# Side-chain changes in an antibody Fv against an AA1-like domain-containing protein

The target was an AA1-like domain-containing protein from Hypocreales, or possibly one domain of it: MRAFTAITALFAAAVAAAPAPPKEDVWVSNFLVRKTSGVDGTAVQVVSFDIPSFHCEVSNPDFPSAATQCEGGSTYFFSLVPSTEEGVEFGLEITRYFKDGSVLFGSGAVPTVCRAGGNGATDYVCTQTTPVGIFIFPQ

The starting Fv, numbered sequentially along each chain: VH: QVQLVQSGAEVKKPGASVKVSCKASGYTFTYWAIHWVRQAPGQGLEWMGRIQPQSGSAKYAPRLQDRVTMTRDTSTSTVYMELSSLRSEDTAVYYCARTYGSERDYWGQGTTVTVSS VL: DVVMTQSPLSLPVTLGQPASISCKSSQSLEFLEGFTFLNWFQQRPGQSPRRLIYEASSRLSGVPDRFSGSGSGTDFTLKISRVEAEDVGVYYCMQNLDLIYTFGQGTRLEIK

Co-folded model of the target and the binder:
Amino acid sequence: MRAFTAITALFAAAVAAAPAPPKEDVWVSNFLVRKTSGVDGTAVQVVSFDIPSFHCEVSNPDFPSAATQCEGGSTYFFSLVPSTEEGVEFGLEITRYFKDGSVLFGSGAVPTVCRAGGNGATDYVCTQTTPVGIFIFPQ
Amino acid sequence: QVQLVQSGAEVKKPGASVKVSCKASGYTFTYWAIHWVRQAPGQGLEWMGRIQPQSGSAKYAPRLQDRVTMTRDTSTSTVYMELSSLRSEDTAVYYCARTYGSERDYWGQGTTVTVSS
Amino acid sequence: DVVMTQSPLSLPVTLGQPASISCKSSQSLEFLEGFTFLNWFQQRPGQSPRRLIYEASSRLSGVPDRFSGSGSGTDFTLKISRVEAEDVGVYYCMQNLDLIYTFGQGTRLEIK
């Protein structure tokens, strides 16, 4: 309630200041990929993760994946991509849209450890090993 | 005040390359993407691509992707657009621009590139 | 690839009369609720382009209120309520739905 009343003054100041556009550090947690990996390559059954305020998930995407909206009518979108960092299999591309047509975009590696998924010799569940911040920048 | 100042006019032969510069001033260079837009004589606008100077990451129009490269030098606050394997159809004015949402846009003055045999 | 198609391509208008320019996209520019990824640009003779409208209907600061944008989905319109001599030039719609931008072909506005 108190913060709600003060927000009006904060928004007015932000508009008046014409600041550099926001950049954002998107903290990824609970990142999980379920996959089938074998001689025929990798197929993804699920990728899921959390960012502040939203859950992000898609079942049976291609790899690299098409952009997918995070839950709750979120303005955040993600794609699962191969990592460009040595020793890391997966990365995320993160996009955030704003109503005035501005966009933030960035990507980062998400280190995982994989364990047998229990559904055959090629079934794996890969889970995040460390917290990851992905910087997204104005486009 | 925000300014984008482009390099001067170029005359090139088919098959050559051209590299146009766009020097930014008056703002935090790395926070804002720079777009490149070109316009052939008597023709409409064509978006060529954009570069984000913080990362150096660029996106290109699919039609030009195999011939265009965008780079930046953060120490001089300058972006570059290089177009290779030039053809007569590449004769145009090339603009750099900073555009973002509801914010005021800033455009360079344009650079004329003429490709003639 | 999102294709932007304008009509008319040439628009002669009597000074002081209204003008209307249509722009159609090959796919909806409203993929997010309440977001519209459509812009309008003006290019006066011999000048760099100038953005007039963002989010289909919102004027940038300093754009005269005789310019208005409207539309939704795939169909958009730029209107000039009373054409002035300084409005001569080419008008472009542009989509920014994806990280790949595209312009319409342009509409040349002339005083007849």
């Amino acid at each position: 309630m108190r913060a709600f009343t003060a927000i009006t003054a904060l928004f007015a100041a932000a508009v008046a200041a014409a600041p550099a556009p926001p950049k954002e550090d998107v903290w990824v947690s609970n990142f999980l990929v379920r996959k089938t990996s074998g001689v025929d390559g990798t197929a993804v059954q699920v990728v899921s993760f959390d960012i502040p305020s939203f859950h992000c998930e898609v079942s049976n995407p291609d790899f690299p994946s098409a952009a997918t909206q995070c839950e709750g009518g979120s303005t955040y979108f993600f794609s699962l991509v191969p990592s460009t960092e040595e020793g890391v299999e997966f990365g995320l591309e993160i996009t955030r849209y704003f109503k005035d047509g501005s966009v933030l975009f960035g990507s980062g590696a998400v280190p995982t450890v994989c364990r047998a998924g229990g559904n055959g010799a090629t079934d794996y569940v890969c889970t995040q090993t460390t917290p990851v911040g992905i910087f997204i920048f104005p486009q | 005040q925000v300014q984008l100042v482009q390099s001067g006019a170029e005359v090139k032969k088919p098959g050559a390359s051209v590299k146009v510069s766009c020097k930014a001033s008056g703002y935090t260079f790395t926070y804002w993407a720079i777009h490149w837009v070109r316009q052939a004589p008597g023709q409409g606008l064509e978006w060529m691509g954009r570069i984000q100077p913080q990362s150096g990451s660029a996106k290109y129009a699919p039609r030009l992707q195999d011939r265009v490269t965008m780079t930046r030098d953060t120490s001089t606050s300058t972006v570059y657009m290089e177009l290779s394997s030039l053809r007569s159809e590449d004769t145009a004015v090339y603009y750099c621009a900073r555009t973002y949402g509801s914010e005021r846009d800033y455009w360079g003055q344009g650079t004329t590139v003429t490709v003639s045999s | 690839d999102v294709v932007m198609t304008q009509s008319p391509l040439s628009l002669p208008v009597t000074l002081g009369q209204p003008a209307s320019i249509s722009c159609k996209s090959s796919q909806s520019l409203e993929f997010l609720e309440g977001f519209t990824f459509l812009n309008w640009f003006q290019q006066r003779p011999g000048q760099s382009p100038r953005r007039l409208i963002y989010e289909a209907s919102s004027r940038l600061s300093g754009v005269p209120d005789r310019f208005s944008g409207s539309g939704s989905g795939t169909d958009f319109t730029l209107k000039i309520s009373r054409v002035e001599a300084e409005d001569v030039g080419v008008y472009y719609c542009m989509q920014n739905l994806d990280l790949i931008y595209t312009f319409g072909q342009g509409t040349r506005l002339e005083i007849k």

All structures and binding effects described here were predicted by a model, and none was measured in a laboratory.

## Trial 1: heavy Ala33 to threonine, light Phe35 to asparagine

Threonine in place of heavy Ala33, with asparagine in place of light Phe35, was predicted to weaken binding relative to the starting parent. The threonine added hydrogen bonds to target Pro138 and Gln139. In CDR-L1, the phenylalanine had rested against target Thr75, Tyr97, Phe98 and Lys99, whereas asparagine only hydrogen-bonded to the backbone there. The new bonds may not have repaid the lost aromatic packing.

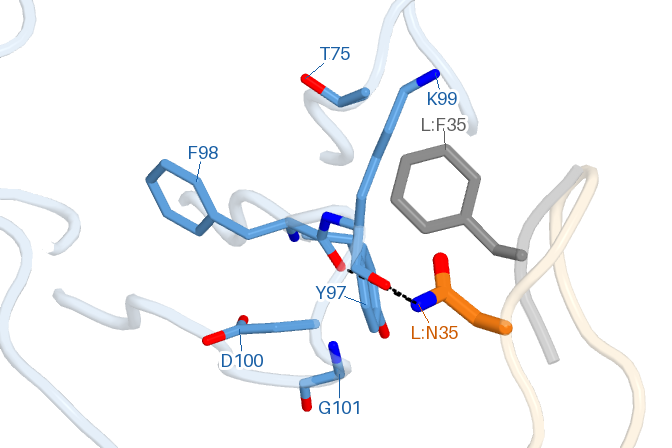
Light Phe35 (gray) and its asparagine replacement (orange), with target Thr75, Tyr97, Phe98 and Lys99 (blue). Dashes in these pictures mark polar contacts in a single prediction; the description keeps to bonds found in a majority of the models.

## Trial 2: light Gly34 to arginine

Arginine in place of light Gly34 was inferior by the score. The glycine backbone had hydrogen-bonded to target Lys99. This loop may need glycine's flexibility, but the variant could not be placed reliably, leaving the cause uncertain.

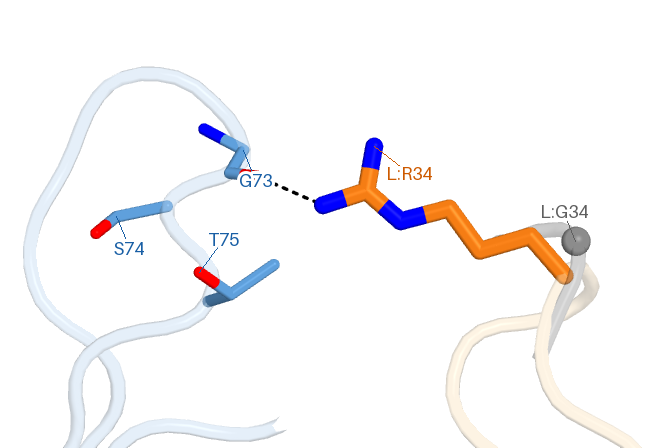
Arginine in place of light Gly34, with target Gly73, Ser74 and Thr75.

## Trial 3: heavy Ser102 to alanine, light Phe31 to isoleucine

Alanine in place of heavy Ser102 and isoleucine in place of light Phe31 left predicted binding about level, so the parent stayed. Alanine lost the hydroxyl's hydrogen bond to target Asp100 but kept the backbone one. Isoleucine, like the ring before it, lay against target Phe77 and Tyr97.

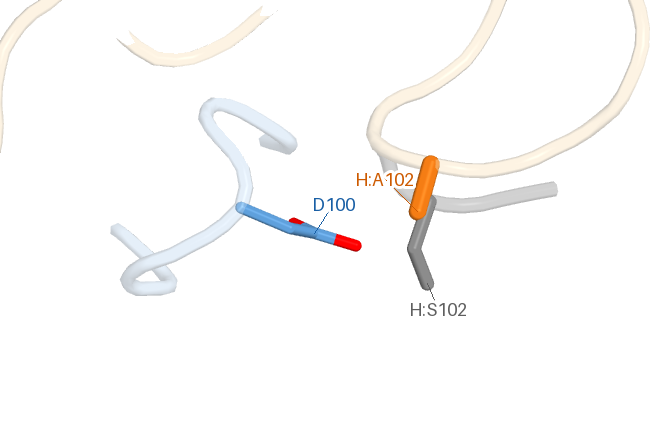
Alanine in place of heavy Ser102, with target Asp100.

## Trial 4: light Leu32 to glycine, light Glu55 to histidine

Glycine in place of light Leu32, with histidine in place of light Glu55, was far inferior by the score. No dependable complex emerged. The changes removed a hydrophobic partner for target Phe77 and Tyr97 and the acid that paired with target Lys99, and either loss could have mattered.

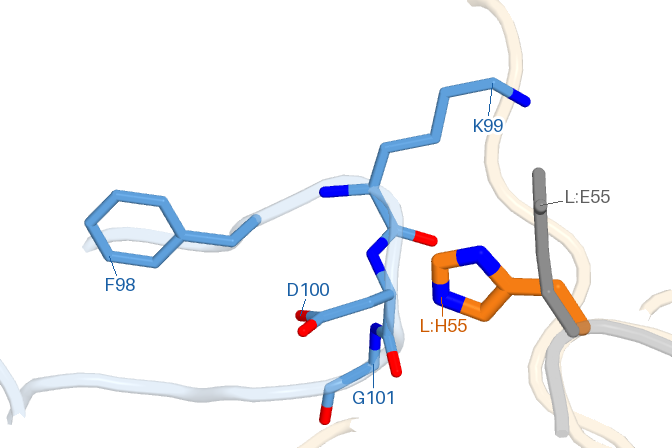
Histidine in place of light Glu55, overlaid on the parent's pose near target Lys99 and Asp100.

## Trial 5: heavy Gln52 to aspartate, light Phe35 to methionine

Binding was predicted to weaken greatly with aspartate in place of heavy Gln52 and methionine in place of light Phe35. The glutamine had touched target Phe137, and the ring had covered the patch around target Tyr97. A short acid and a flexible chain may suit these aromatic surfaces poorly, though the variant's placement was uncertain.

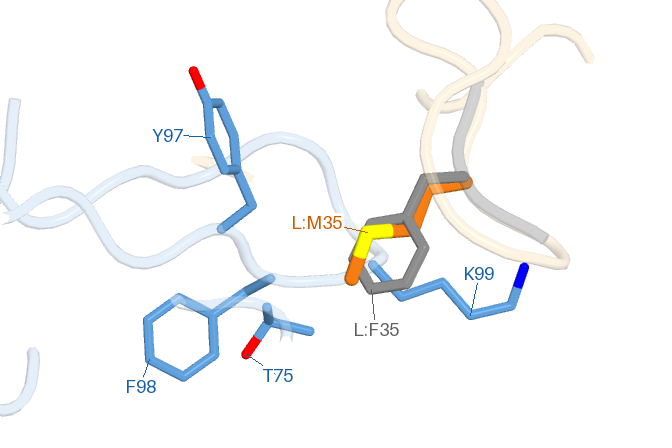
Methionine in place of light Phe35, overlaid on the parent's pose near target Thr75, Tyr97, Phe98 and Lys99.

## Trial 6: heavy Gln54 to glutamate, light Phe31 to isoleucine

Glutamate in place of heavy Gln54, with isoleucine in place of light Phe31, was superior by the score and became the parent. Both positions kept their target partners, Phe137 for glutamate and Phe77 and Tyr97 for isoleucine. Heavy Gln52 gained a hydrogen bond to the backbone of target Pro138. Neither change could be credited alone.

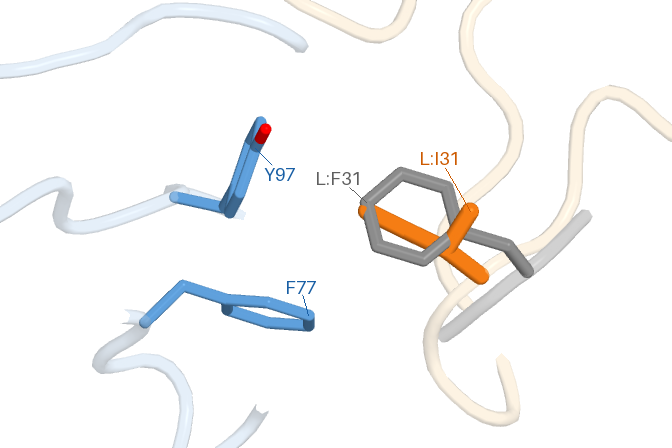
Isoleucine in place of light Phe31, with target Phe77 and Tyr97.

## Trial 7: heavy Ala33 to glycine, light Ile31 to valine

Glycine in place of heavy Ala33 and valine in place of light Ile31 roughly matched the parent by the score and were not kept. Glycine traded contact with target Gln139 for a backbone hydrogen bond to Pro138. The smaller valine still reached target Phe77 and Tyr97.

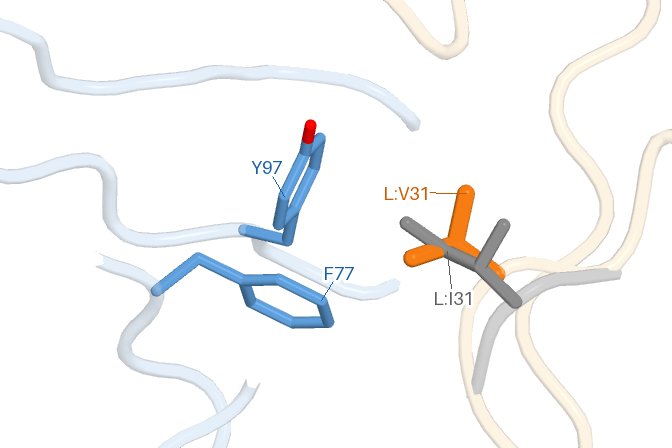
Valine in place of light Ile31, with target Phe77 and Tyr97.

## Trial 8: heavy Ala33 to glutamine, heavy Gly101 to histidine

Glutamine in place of heavy Ala33, with histidine in place of heavy Gly101, was predicted to weaken binding sharply. The alanine had sat against target Gln139, while the CDR-H3 glycine only grazed target Asp100, Gly101 and Ser102. Crowding was plausible, but there was no trustworthy structure to confirm it.

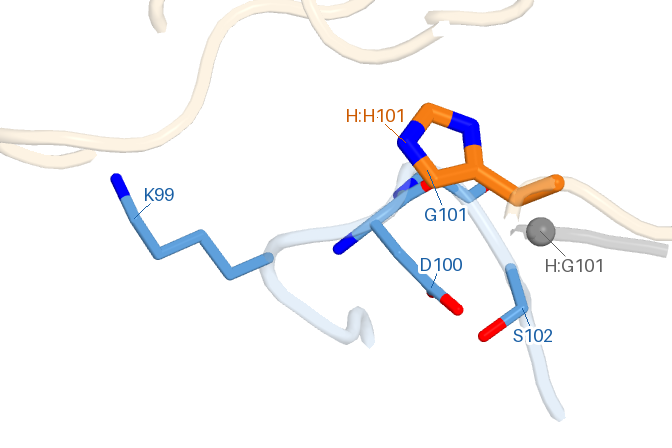
Histidine in place of heavy Gly101, overlaid on the parent's pose near target Lys99 to Ser102.

## Trial 9: heavy Gly101 to threonine, light Gly34 to aspartate

With threonine in place of heavy Gly101 and aspartate in place of light Gly34, the design was far inferior by the score. Threonine pressed against target Gly101 and Ser102, and aspartate formed a salt bridge with target Lys99. However, backbone hydrogen bonds vanished between light position 34 and that lysine, and between heavy Ser102 and target Asp100. Close backbone fit may have mattered more than added contacts.

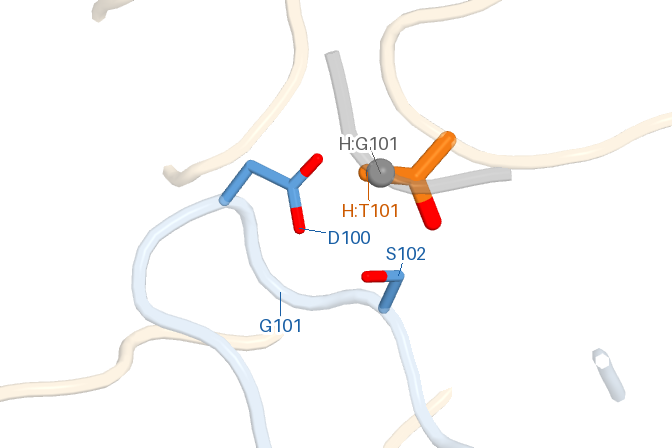
Threonine in place of heavy Gly101, with target Asp100, Gly101 and Ser102.

## Trial 10: heavy Gln52 to methionine, heavy Gly101 to glutamine

Methionine in place of heavy Gln52 and glutamine in place of heavy Gly101 were predicted to weaken binding greatly. The modelled arrangement was unreliable. Still, methionine cannot supply glutamine's hydrogen bond to target Pro138, and added bulk near target Asp100 may again have interfered.

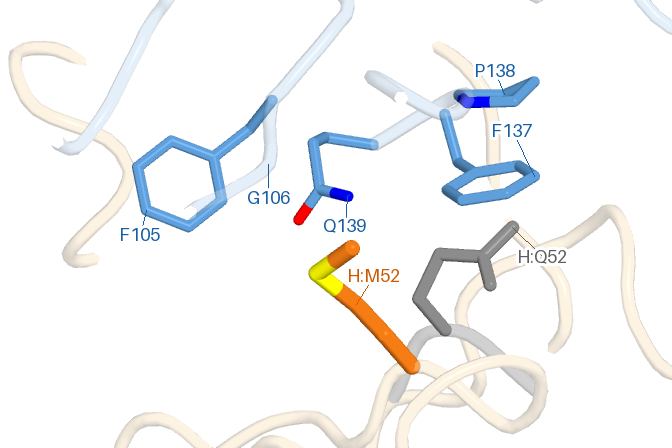
Methionine in place of heavy Gln52, with target Phe105, Phe137, Pro138 and Gln139.

## Trial 11: heavy Gln52 to aspartate

On its own, aspartate in place of heavy Gln52 was inferior by the score. The shorter side chain scarcely reached target Phe137 and lost the hydrogen bond to Pro138. This CDR-H2 position probably needed glutamine's length and its amide, which can donate a bond to a backbone carbonyl.

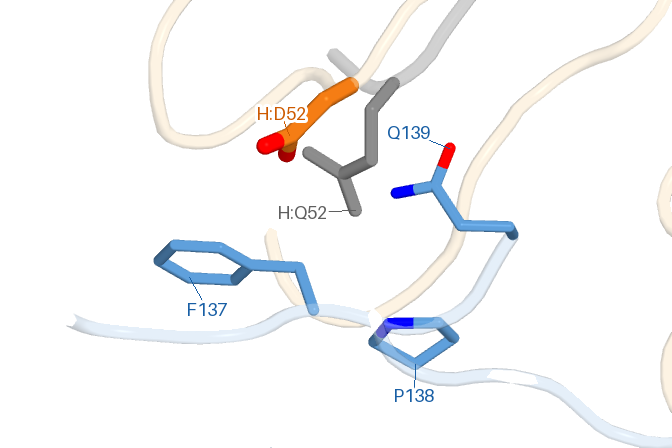
Aspartate in place of heavy Gln52, with target Phe137, Pro138 and Gln139.

## Trial 12: heavy Tyr31 to aspartate

Aspartate in place of heavy Tyr31 was predicted to strengthen binding and was carried forward. This CDR-H1 position stayed against target Pro21 and gained a salt bridge with target Lys23. The charge pairing likely explained the gain, which came although heavy Gln52 lost its bond to target Pro138.

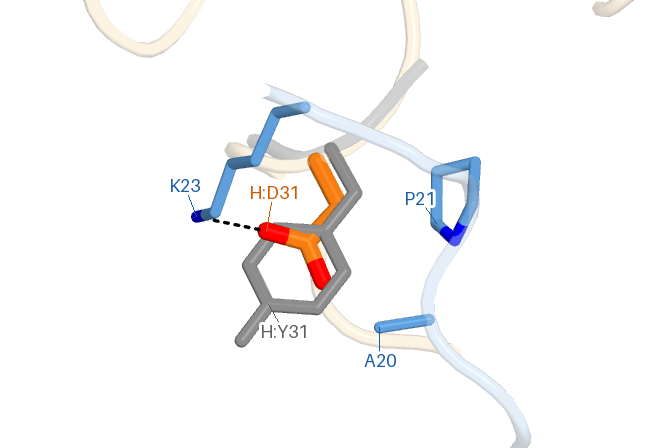
Aspartate in place of heavy Tyr31, with target Ala20, Pro21 and Lys23.

## Trial 13: heavy Trp32 to tyrosine, heavy His35 to glutamine

Tyrosine in place of heavy Trp32, with glutamine in place of heavy His35, was superior by the score, and both entered the parent. Tyrosine kept a ring against target Pro21, and glutamine preserved the hydrogen bond to the backbone of target Gln139. Heavy Gln52 regained its bond to target Pro138. Such similar contacts did not reveal which change helped.

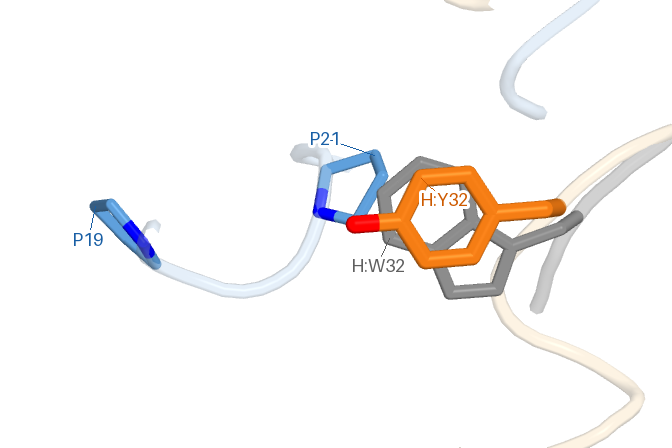
Tyrosine in place of heavy Trp32, with target Pro19 and Pro21.

## Trial 14: heavy Gly101 to glutamate

Binding was predicted to weaken with glutamate in place of heavy Gly101. Unlike glycine, it hydrogen-bonded to target Ser102, but it also brought negative charge beside target Asp100. Backbone bonds from heavy Ser102 and light Gly34 to the target were lost. Repulsion may have contributed, although the neutral replacements, each tried with another change, hinted that bulk itself was unwelcome.

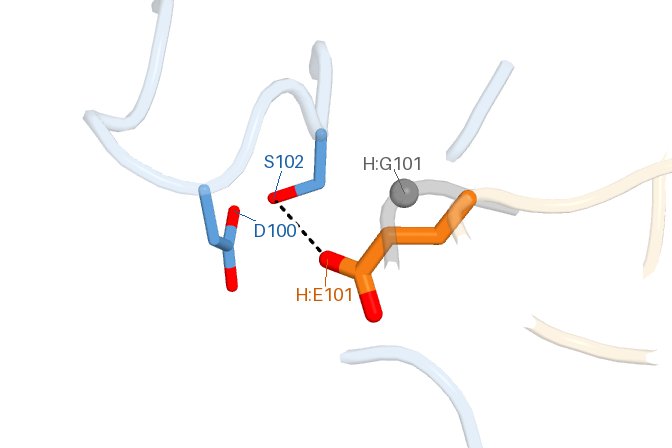
Glutamate in place of heavy Gly101, with target Asp100 and Ser102.

## Trial 15: light Leu32 to tyrosine

Tyrosine in place of light Leu32 proved inferior by the score. Leucine had nestled against target Thr75, Phe77 and Tyr97. The ring reached target Gly73 and Ser74 but left Tyr97, while light Phe37 and Asn96 lost their contacts with target Gly101. The larger residue may have shifted the light chain's fit.

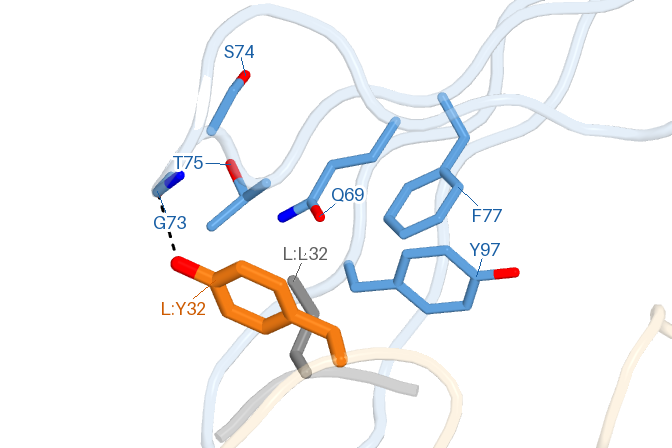
Tyrosine in place of light Leu32, with target Gly73, Ser74, Thr75, Phe77 and Tyr97.

## Trial 16: heavy Ser102 to arginine, light Phe37 to valine

Arginine in place of heavy Ser102, with valine in place of light Phe37, was predicted to weaken binding. Arginine gave up serine's side-chain hydrogen bond to target Asp100 without forming a salt bridge. Valine still touched target Tyr97, but both it and light Asn96 lost contacts with target Gly101. Either change could have been responsible.

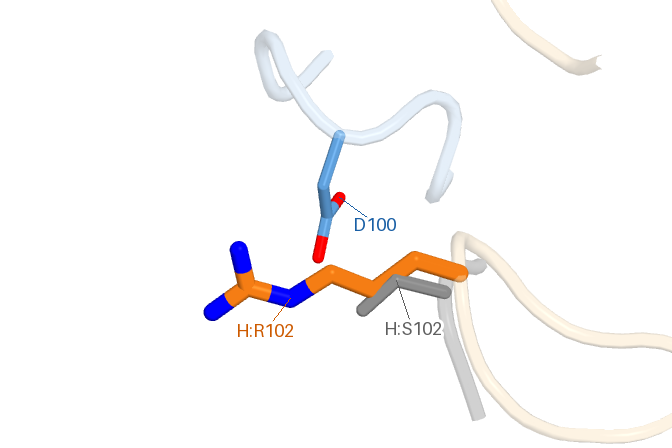
Arginine in place of heavy Ser102, with target Asp100.

## The final design and what the target wants

The best design came from trial 13 and was far superior to the start by the score, with a confidently predicted interface. It carried heavy Asp31, Tyr32, Gln35 and Glu54, plus light Ile31.

Its sequence: VH: QVQLVQSGAEVKKPGASVKVSCKASGYTFTDYAIQWVRQAPGQGLEWMGRIQPESGSAKYAPRLQDRVTMTRDTSTSTVYMELSSLRSEDTAVYYCARTYGSERDYWGQGTTVTVSS VL: DVVMTQSPLSLPVTLGQPASISCKSSQSLEILEGFTFLNWFQQRPGQSPRRLIYEASSRLSGVPDRFSGSGSGTDFTLKISRVEAEDVGVYYCMQNLDLIYTFGQGTRLEIK

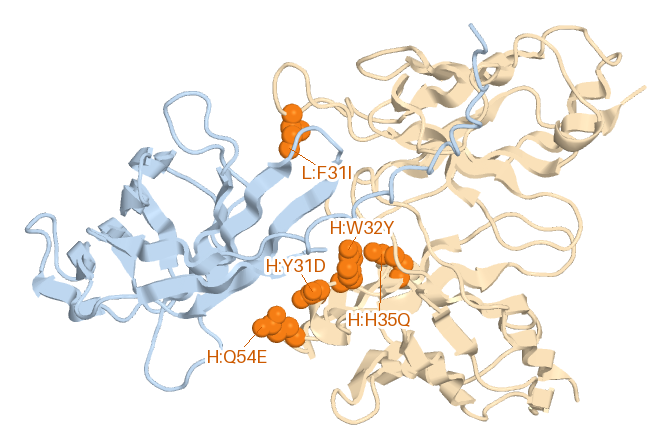
The final complex, with the target pale blue, the binder pale orange and the changed side chains as orange spheres.

On the light chain, the predictions favored hydrophobic cover for the patch around target Phe77 and Tyr97: isoleucine or valine at 31, leucine at 32 and probably phenylalanine at 35 and 37. The target's Lys99 to Gly101 stretch was held by a salt bridge from light Glu55 and by hydrogen bonds from light Gly34, light Asn96 and heavy Ser102.

On the heavy chain, they favored an aromatic at 32 against target Pro21, a small residue at 33, and hydrogen bonds from Gln35, Arg50 and Gln52 to target Pro138 and Gln139. They also favored an acid near target Lys23, whose salt bridge came from heavy Asp31 in trial 12 and from heavy Glu54 in the final model.

The predictions argued against replacing heavy Gly101 or light Gly34, putting aspartate at heavy 52, or putting tyrosine at light 32. New contacts did not compensate when backbone hydrogen bonds around target Lys99 to Gly101 were lost.